# Side-chain substitutions in an antibody Fv directed at human ACOT12

The site on human acetyl-coenzyme A thioesterase (ACOT12) posed a mixed chemical problem. Nonpolar and aromatic side chains on its β-strands lay among charged ones, beside a helix and a loop bearing basic residues. A binder had to cover hydrophobic surface without stranding charges away from water. All structures and binding effects described here were computed, and none was tested by experiment.

Target sequence: CIHWDISKQASLSDSNVEALKKLAAKRGWEVTSTVEKIKIYTLEEHDVLSVWVEKHVGSPAHLAYRLLSDFTKRPLWDPHFVSCEVIDWVSEDDQLYHITCPILNDDKPKDLVVLVSRRKPLKDGNTYTVAVKSVILPSVPPSPQYIRSEIICAGFLIHAIDSNSCIVSYFNHMSASILPYFAGNLGGWSKSIEETAASCIQFLENPPDD

Starting Fv: VH: EVQLVESGAEVKKPGSSVKVSCKASGYTFYWYDISWVRQAPGQGLEWMGSIIPFFDIANYAQKFQGRVTITADESTSTAYMELSSLRSEDTAVYYCARDTRDPSGYFFFDIWGQGTTVTVSS VL: QSALTQPASVSGSLGQSVTISCTGTSSDVGGYKRVHWYQQHPGKAPNLMIYDVSKRPGVSNRFSGSKSGNTASLTISGLQAEDEADYYCQSATSSYTDVFGGGTKLTVL

This is the structural model for those sequences.
């Protein structure tokens, strides 16, 4: 896990984005589920299971980017997040968040401290990026109320199709230590992902007014 | 009907840069990758790198890392390869090729451009 | 990653069969890895002939591909004059790179 250091902000931001892009570009993703508007891929590597959830969304890409990069709105559609609070507005494109999660099979809920790094498309491109990675932040140490957890690499790549639609690809690189928390069984795990993706689509197509 | 059409031949001096274009037609541009492959006179095929337009991600062979930049412009369905700090050994034919990177497909080059001859001489 | 190993040249008489080999490792040829074959005539762009072990539609049934262990093979039966060309194998790897074999010049006698 990477220690947060404000003097290395730009390199940490670029590393966060690069990790997500490298995950997306990997070969060997296999389709494990296809339902209307939602396609789920998995990639198994030794001790790691990665997930790619592709969602077809009837909303402009720039709006989806704005909504998904604001993690304070994440709990509105993602049941795995109880609260998301900004720790620091590091720059226009980088924010630190403290995230809390619901209790699953443990005595305590989990929490996270993450760097969210975002990028608009390059001049000739059509892809927005929202990258997420846990960092160690001395000012927000682990506390007895939570089990401090880690996101290795996760995020969204959002591809504009036309002025009113986009494809939102969610990626999550999970370690073997995280798998027991997400997988009760294959059928239940896949169903939970499909339900979360459907909720994401509804949120993006029907955003709150503020 | 699927075609890749490359820009014309170039004669360049050592130390300069070249940018070759590859215009695609007959298919949905962002659903396929574009790779660049070169061939020096009398030599074999050498993969240089690729662009994934769907995610706006470029990958490069180690040998060319730092000298090559591969980009794509979806509005014109055109990929570009720029090679800098040219040397005489960069004299070659440069091909663009469509890479079938669909997860359900195979990763092979099914459509090739006609090739662009780049000559590097003083 | 090393280039895939192909013989520099092979030859055969009209009407005969030849086999061109492409040897790699378990990380680029072995197992479930896919190996593809291209034909290149002088002055022309390469042309895909075989993807994995399947013939590209429109390519003559005289061309076939196979794979065993870390070696892929292209077999051309009933050799014709127009088969005289350079042949390349190619593998796509999990490291985001593609690799070609060194090429094999086929001479038809």

The prefixes H: and L: mark the binder's heavy and light chains, and unprefixed residues belong to the target. Numbering is sequential along each chain. Each mutant was made from, and compared with, the best design so far.

## CDR-H2 and the base of CDR-H3

H:p.Phe54Thr was predicted to be harmful and was dropped. Threonine preserved the backbone hydrogen bonds to Thr127 and His159 and the packing against His159, but lost phenylalanine's contact with Ile167, and the binding pose shifted. The short, partly polar side chain probably covered this surface poorly.

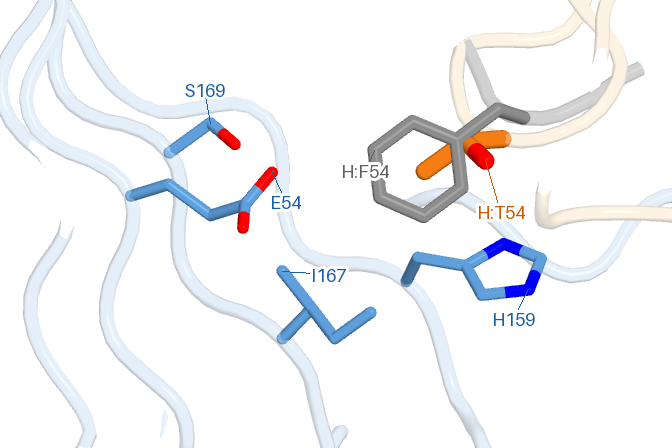
H:p.Phe54Thr beside Glu54, His159, Ile167 and Ser169, with the old side chain gray, the new one orange and target residues blue. In every panel, a dashed line is a polar contact in that particular model; the text goes by what most predictions agree on, which may be fewer bonds.

H:p.Asp99Tyr was predicted to be harmless, with no benefit, so aspartate stayed. Its salt bridge to Arg27 gave way to a hydrogen bond and packing from tyrosine, apparently an even exchange.

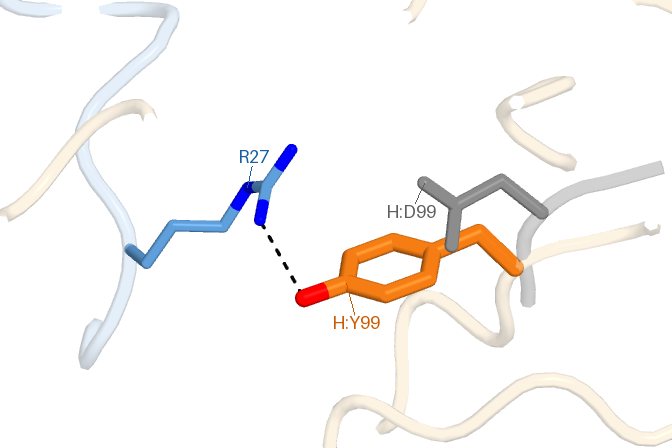
H:p.Asp99Tyr beside Arg27.

H:p.Phe54Leu was strongly favored by the calculation and became the best design so far. Leucine kept the same backbone hydrogen bonds and still lay against His159 and Ile167, while H:Tyr30 moved from Ile161 to Ile167. Such similar contacts did not explain so large a gain, although a flexible aliphatic group may have fitted more easily than a rigid ring.

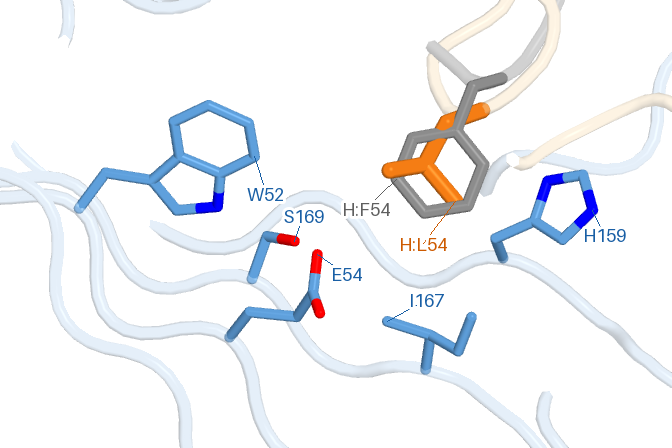
H:p.Phe54Leu among Trp52, Glu54, His159, Ile167 and Ser169.

## CDR-L3 and CDR-H3 around Arg27

L:p.Ala92Gln was neutral in the calculation and was not retained. Glutamine rested against Arg27, which alanine had only grazed, but the cost of desolvating an amide may have offset the added contact.

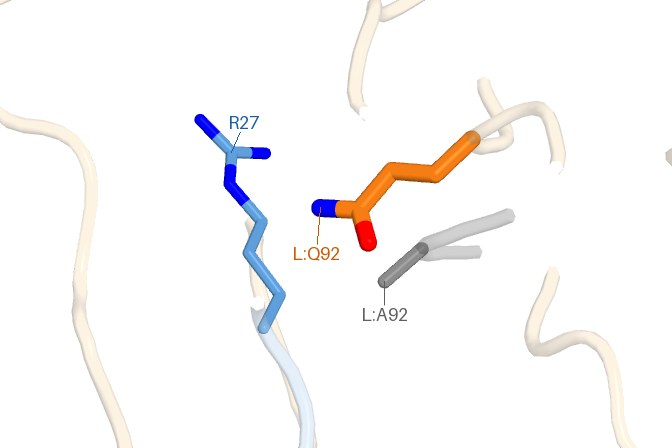
L:p.Ala92Gln next to Arg27.

H:p.Phe107Asp was predicted to be slightly helpful and was carried forward. Phenylalanine had lain against Arg27 and Gly28. Aspartate gave up the packing on Gly28, stayed against Arg27 and formed a salt bridge with it, suggesting that charge pairing narrowly outweighed the lost nonpolar surface.

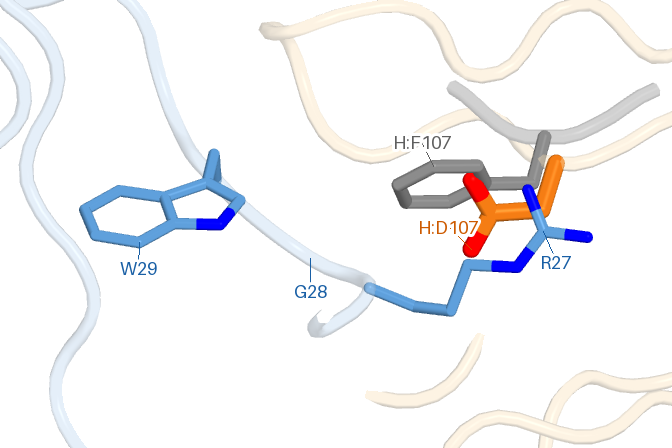
H:p.Phe107Asp with Arg27, Gly28 and Trp29.

## CDR-H2 and the tip of CDR-H3

H:p.Leu54Thr was expected to give a much weaker binder, and leucine remained. Threonine still touched His159 and kept the backbone hydrogen bond to Thr127, but lost the one to His159. Nearby, H:Asp56 lost its contact with Gly125 and its hydrogen bonds to the backbone of Asn126 and Thr127. Leucine therefore seemed to help seat this stretch of the loop.

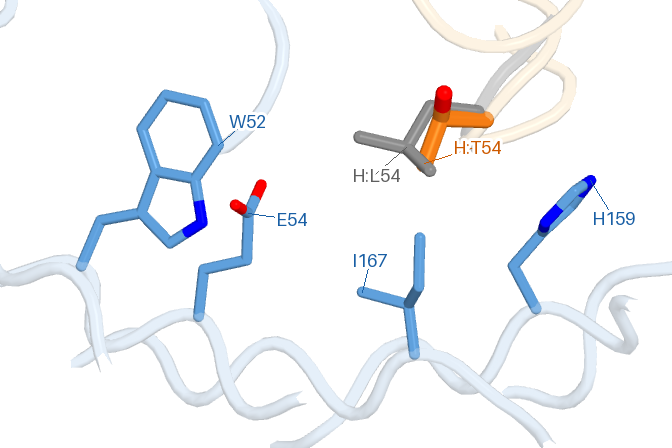
H:p.Leu54Thr near Trp52, Glu54, His159 and Ile167.

H:p.Pro103Gly made no appreciable difference to the prediction and was set aside. Proline's packing against Tyr41 was replaced by glancing contact with Val31 and Lys39. Gains elsewhere, including H:Arg101 against Trp52, may have balanced the losses.

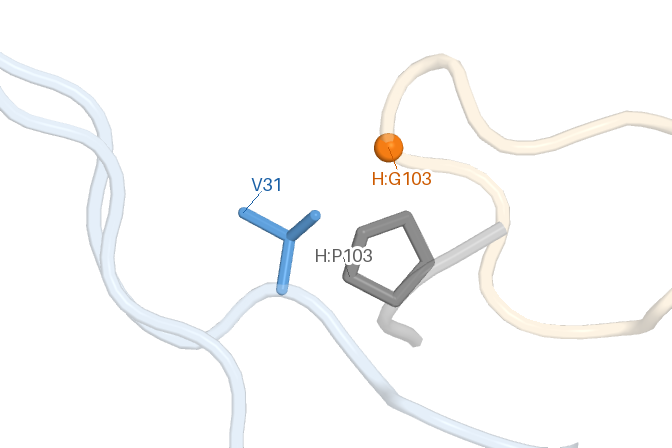
H:p.Pro103Gly near Val31, with the old binder superposed on the new pose.

H:p.Ile52Tyr was strongly disfavored by the calculation and was discarded. Isoleucine had sat against Ala25 in the target helix, whereas tyrosine merely brushed Trp52. H:Trp31 also came away from His56 and Ile167, and H:Asp56 from Gly125. The ring was probably too large for the space over Ala25 and disturbed its neighbors.

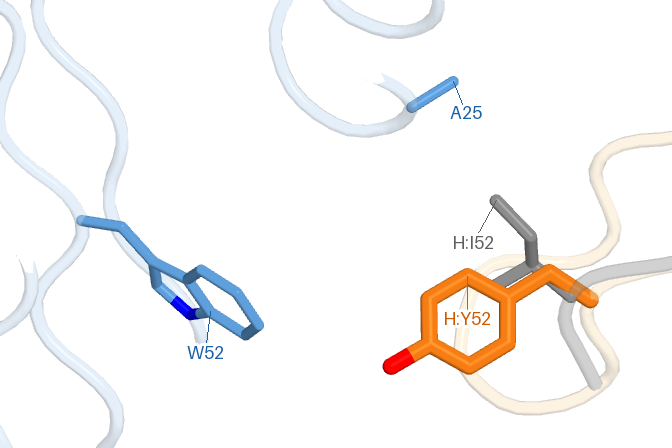
H:p.Ile52Tyr with Ala25 and Trp52.

## Along CDR-H3

H:p.Pro103Ser was slightly favored and was adopted. Serine gave up proline's contact with Tyr41 and found no consistent partner in this model, while L:Asp98 gained packing against Arg27. The contacts did not clearly explain the gain. Because glycine had been neutral, removing proline was apparently not sufficient, and a small polar side chain may have suited the loop.

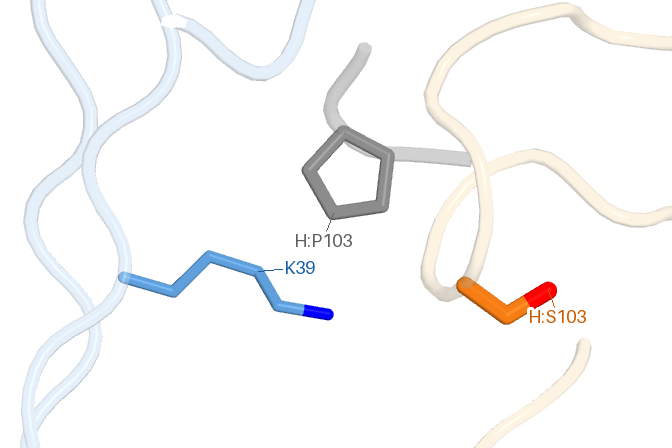
H:p.Pro103Ser near Lys39, with the old binder superposed on the new pose.

H:p.Gly105Leu was predicted to be harmless but no improvement, and glycine stayed. Glycine had skimmed Trp29 and Glu30, while leucine had no lasting contact with the target. H:Asp33 gained a salt bridge to Arg27, but H:Arg101 brought a like charge close to that residue and H:Trp31 lost its packing. These effects plausibly canceled.

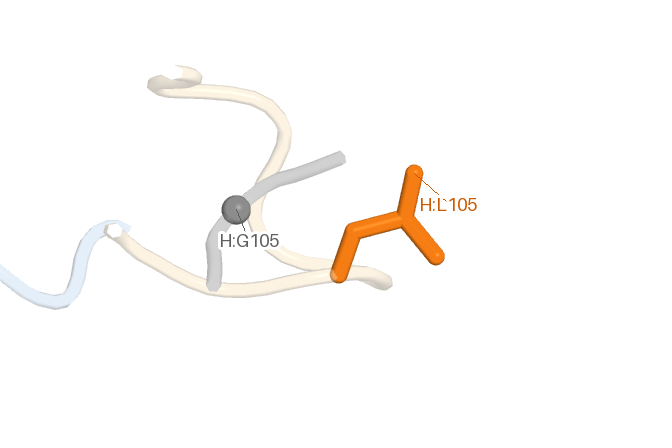
H:p.Gly105Leu, with the old binder superposed on the new pose and no target residue near enough to draw.

H:p.Phe108Leu was neither favored nor disfavored and was not kept. Phenylalanine had no stable target contact, and leucine only just reached Arg27. New contacts from H:Asp102 to Lys39 and Tyr41 came with losses elsewhere, including the packing of L:Asp98 against Arg27.

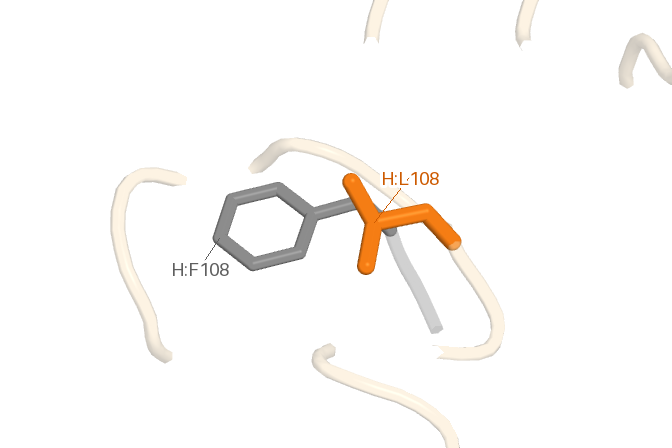
H:p.Phe108Leu, with no target residue near enough to draw.

H:p.Phe108Ala was expected to yield a stronger binder and became the best design so far. Neither side chain engaged the target steadily, but H:Asp102 now settled against Trp29 and Tyr41. The benefit was presumably indirect: alanine may have left room for the loop to adjust that neither phenylalanine nor leucine fully allowed.

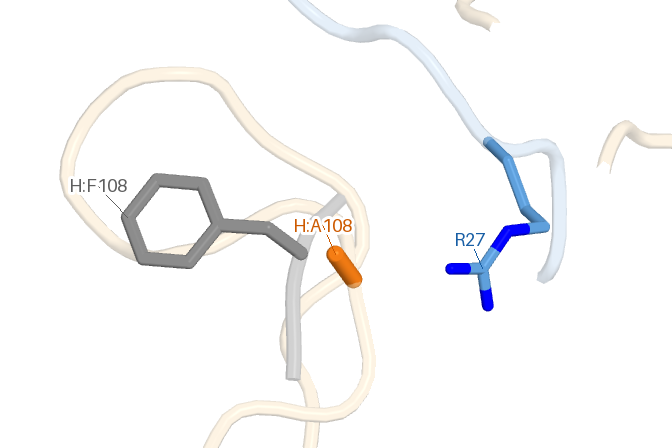
H:p.Phe108Ala with Arg27.

H:p.Thr100Ser left the prediction essentially unchanged, so threonine remained. Removing the methyl group ended a marginal contact with Arg27. H:Asp102 traded its packing against Trp29 and Tyr41 for a salt bridge to Lys39, suggesting that the loop had alternative arrangements of similar worth.

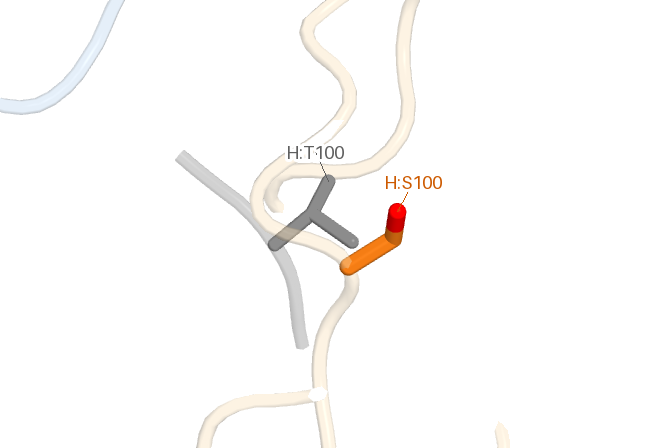
H:p.Thr100Ser, with no target residue within drawing range.

## CDR-L3 and CDR-H1

L:p.Ala92Phe was computed to be neutral and was not adopted. The ring covered Arg27 and Gly28, where alanine had scarcely reached Arg27. Here too, H:Asp102 left Trp29 and Tyr41 for Lys39, and the added packing brought no net gain.

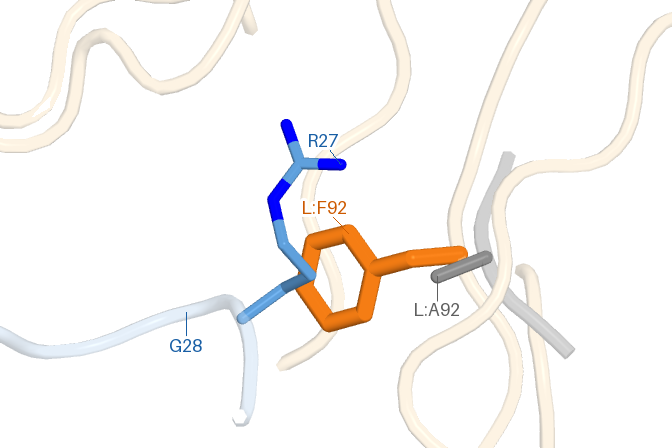
L:p.Ala92Phe beside Arg27 and Gly28.

L:p.Ala92Tyr was predicted to be helpful and was retained. Tyrosine turned alanine's marginal contact into packing against Arg27, and the backbone of H:Thr100 gained a hydrogen bond to that arginine. Glutamine and phenylalanine had also packed there without benefit, so the combination of ring and hydroxyl probably mattered, although no hydrogen bond from the hydroxyl to the target was seen.

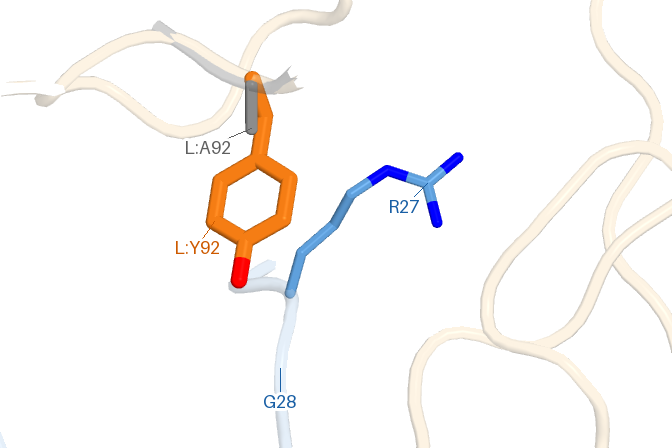
L:p.Ala92Tyr beside Arg27 and Gly28.

H:p.Trp31Met was predicted to be harmless, without advantage, and tryptophan stayed. The indole had spanned Glu54, His56 and Ile167, whereas methionine only grazed Glu54 and Ile167. The hydrogen bond from H:Thr100 to Arg27 also disappeared. The contacts did not explain why these losses were tolerated.

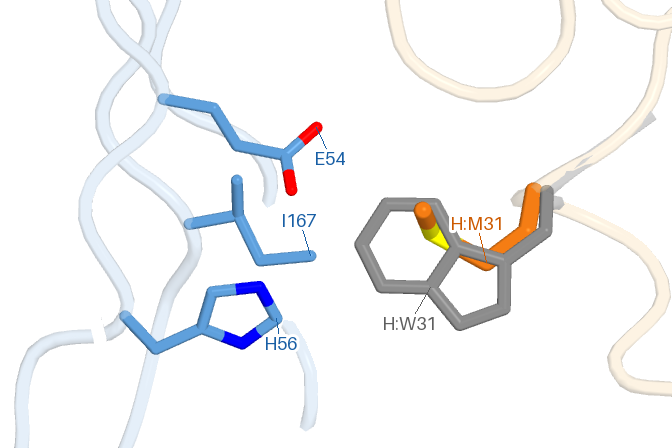
H:p.Trp31Met with Glu54, His56 and Ile167.

## The assembled interface

The best design overall combined H:p.Phe54Leu, H:p.Pro103Ser, H:p.Phe107Asp, H:p.Phe108Ala and L:p.Ala92Tyr. It was expected to be a much stronger binder than the start, and its interface was modeled with confidence.

Final Fv: VH: EVQLVESGAEVKKPGSSVKVSCKASGYTFYWYDISWVRQAPGQGLEWMGSIIPLFDIANYAQKFQGRVTITADESTSTAYMELSSLRSEDTAVYYCARDTRDSSGYDAFDIWGQGTTVTVSS VL: QSALTQPASVSGSLGQSVTISCTGTSSDVGGYKRVHWYQQHPGKAPNLMIYDVSKRPGVSNRFSGSKSGNTASLTISGLQAEDEADYYCQSYTSSYTDVFGGGTKLTVL

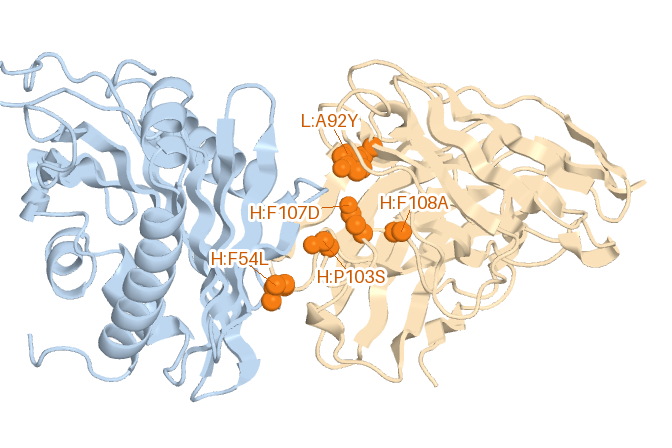
The final complex, with the target pale blue, the binder pale orange and side chains that differ from the start as orange spheres.

Against the strands and helix, the predictions favored closely fitted nonpolar side chains in CDR-H2: leucine at H:54 against His159, with its backbone bonded to Thr127 and His159, and isoleucine at H:52 over Ala25. H:Phe55, which was never varied, covered Ala24, Trp52, Leu157, Ser169 and Phe171.

Around Arg27, they favored carboxylates together with a phenolic ring. H:Asp99, H:Asp107 and L:Asp98 formed salt bridges while L:Tyr92 packed alongside, although tyrosine served about equally at H:99. In CDR-H3 they preferred a small alanine at H:108 and, slightly, serine at H:103, which hydrogen-bonded to Trp29, Glu30 and Val31 in the final model.

The calculation argued against short, polar threonine at H:54 and bulky tyrosine at H:52, and it gave no reason to enlarge a side chain merely to add contact.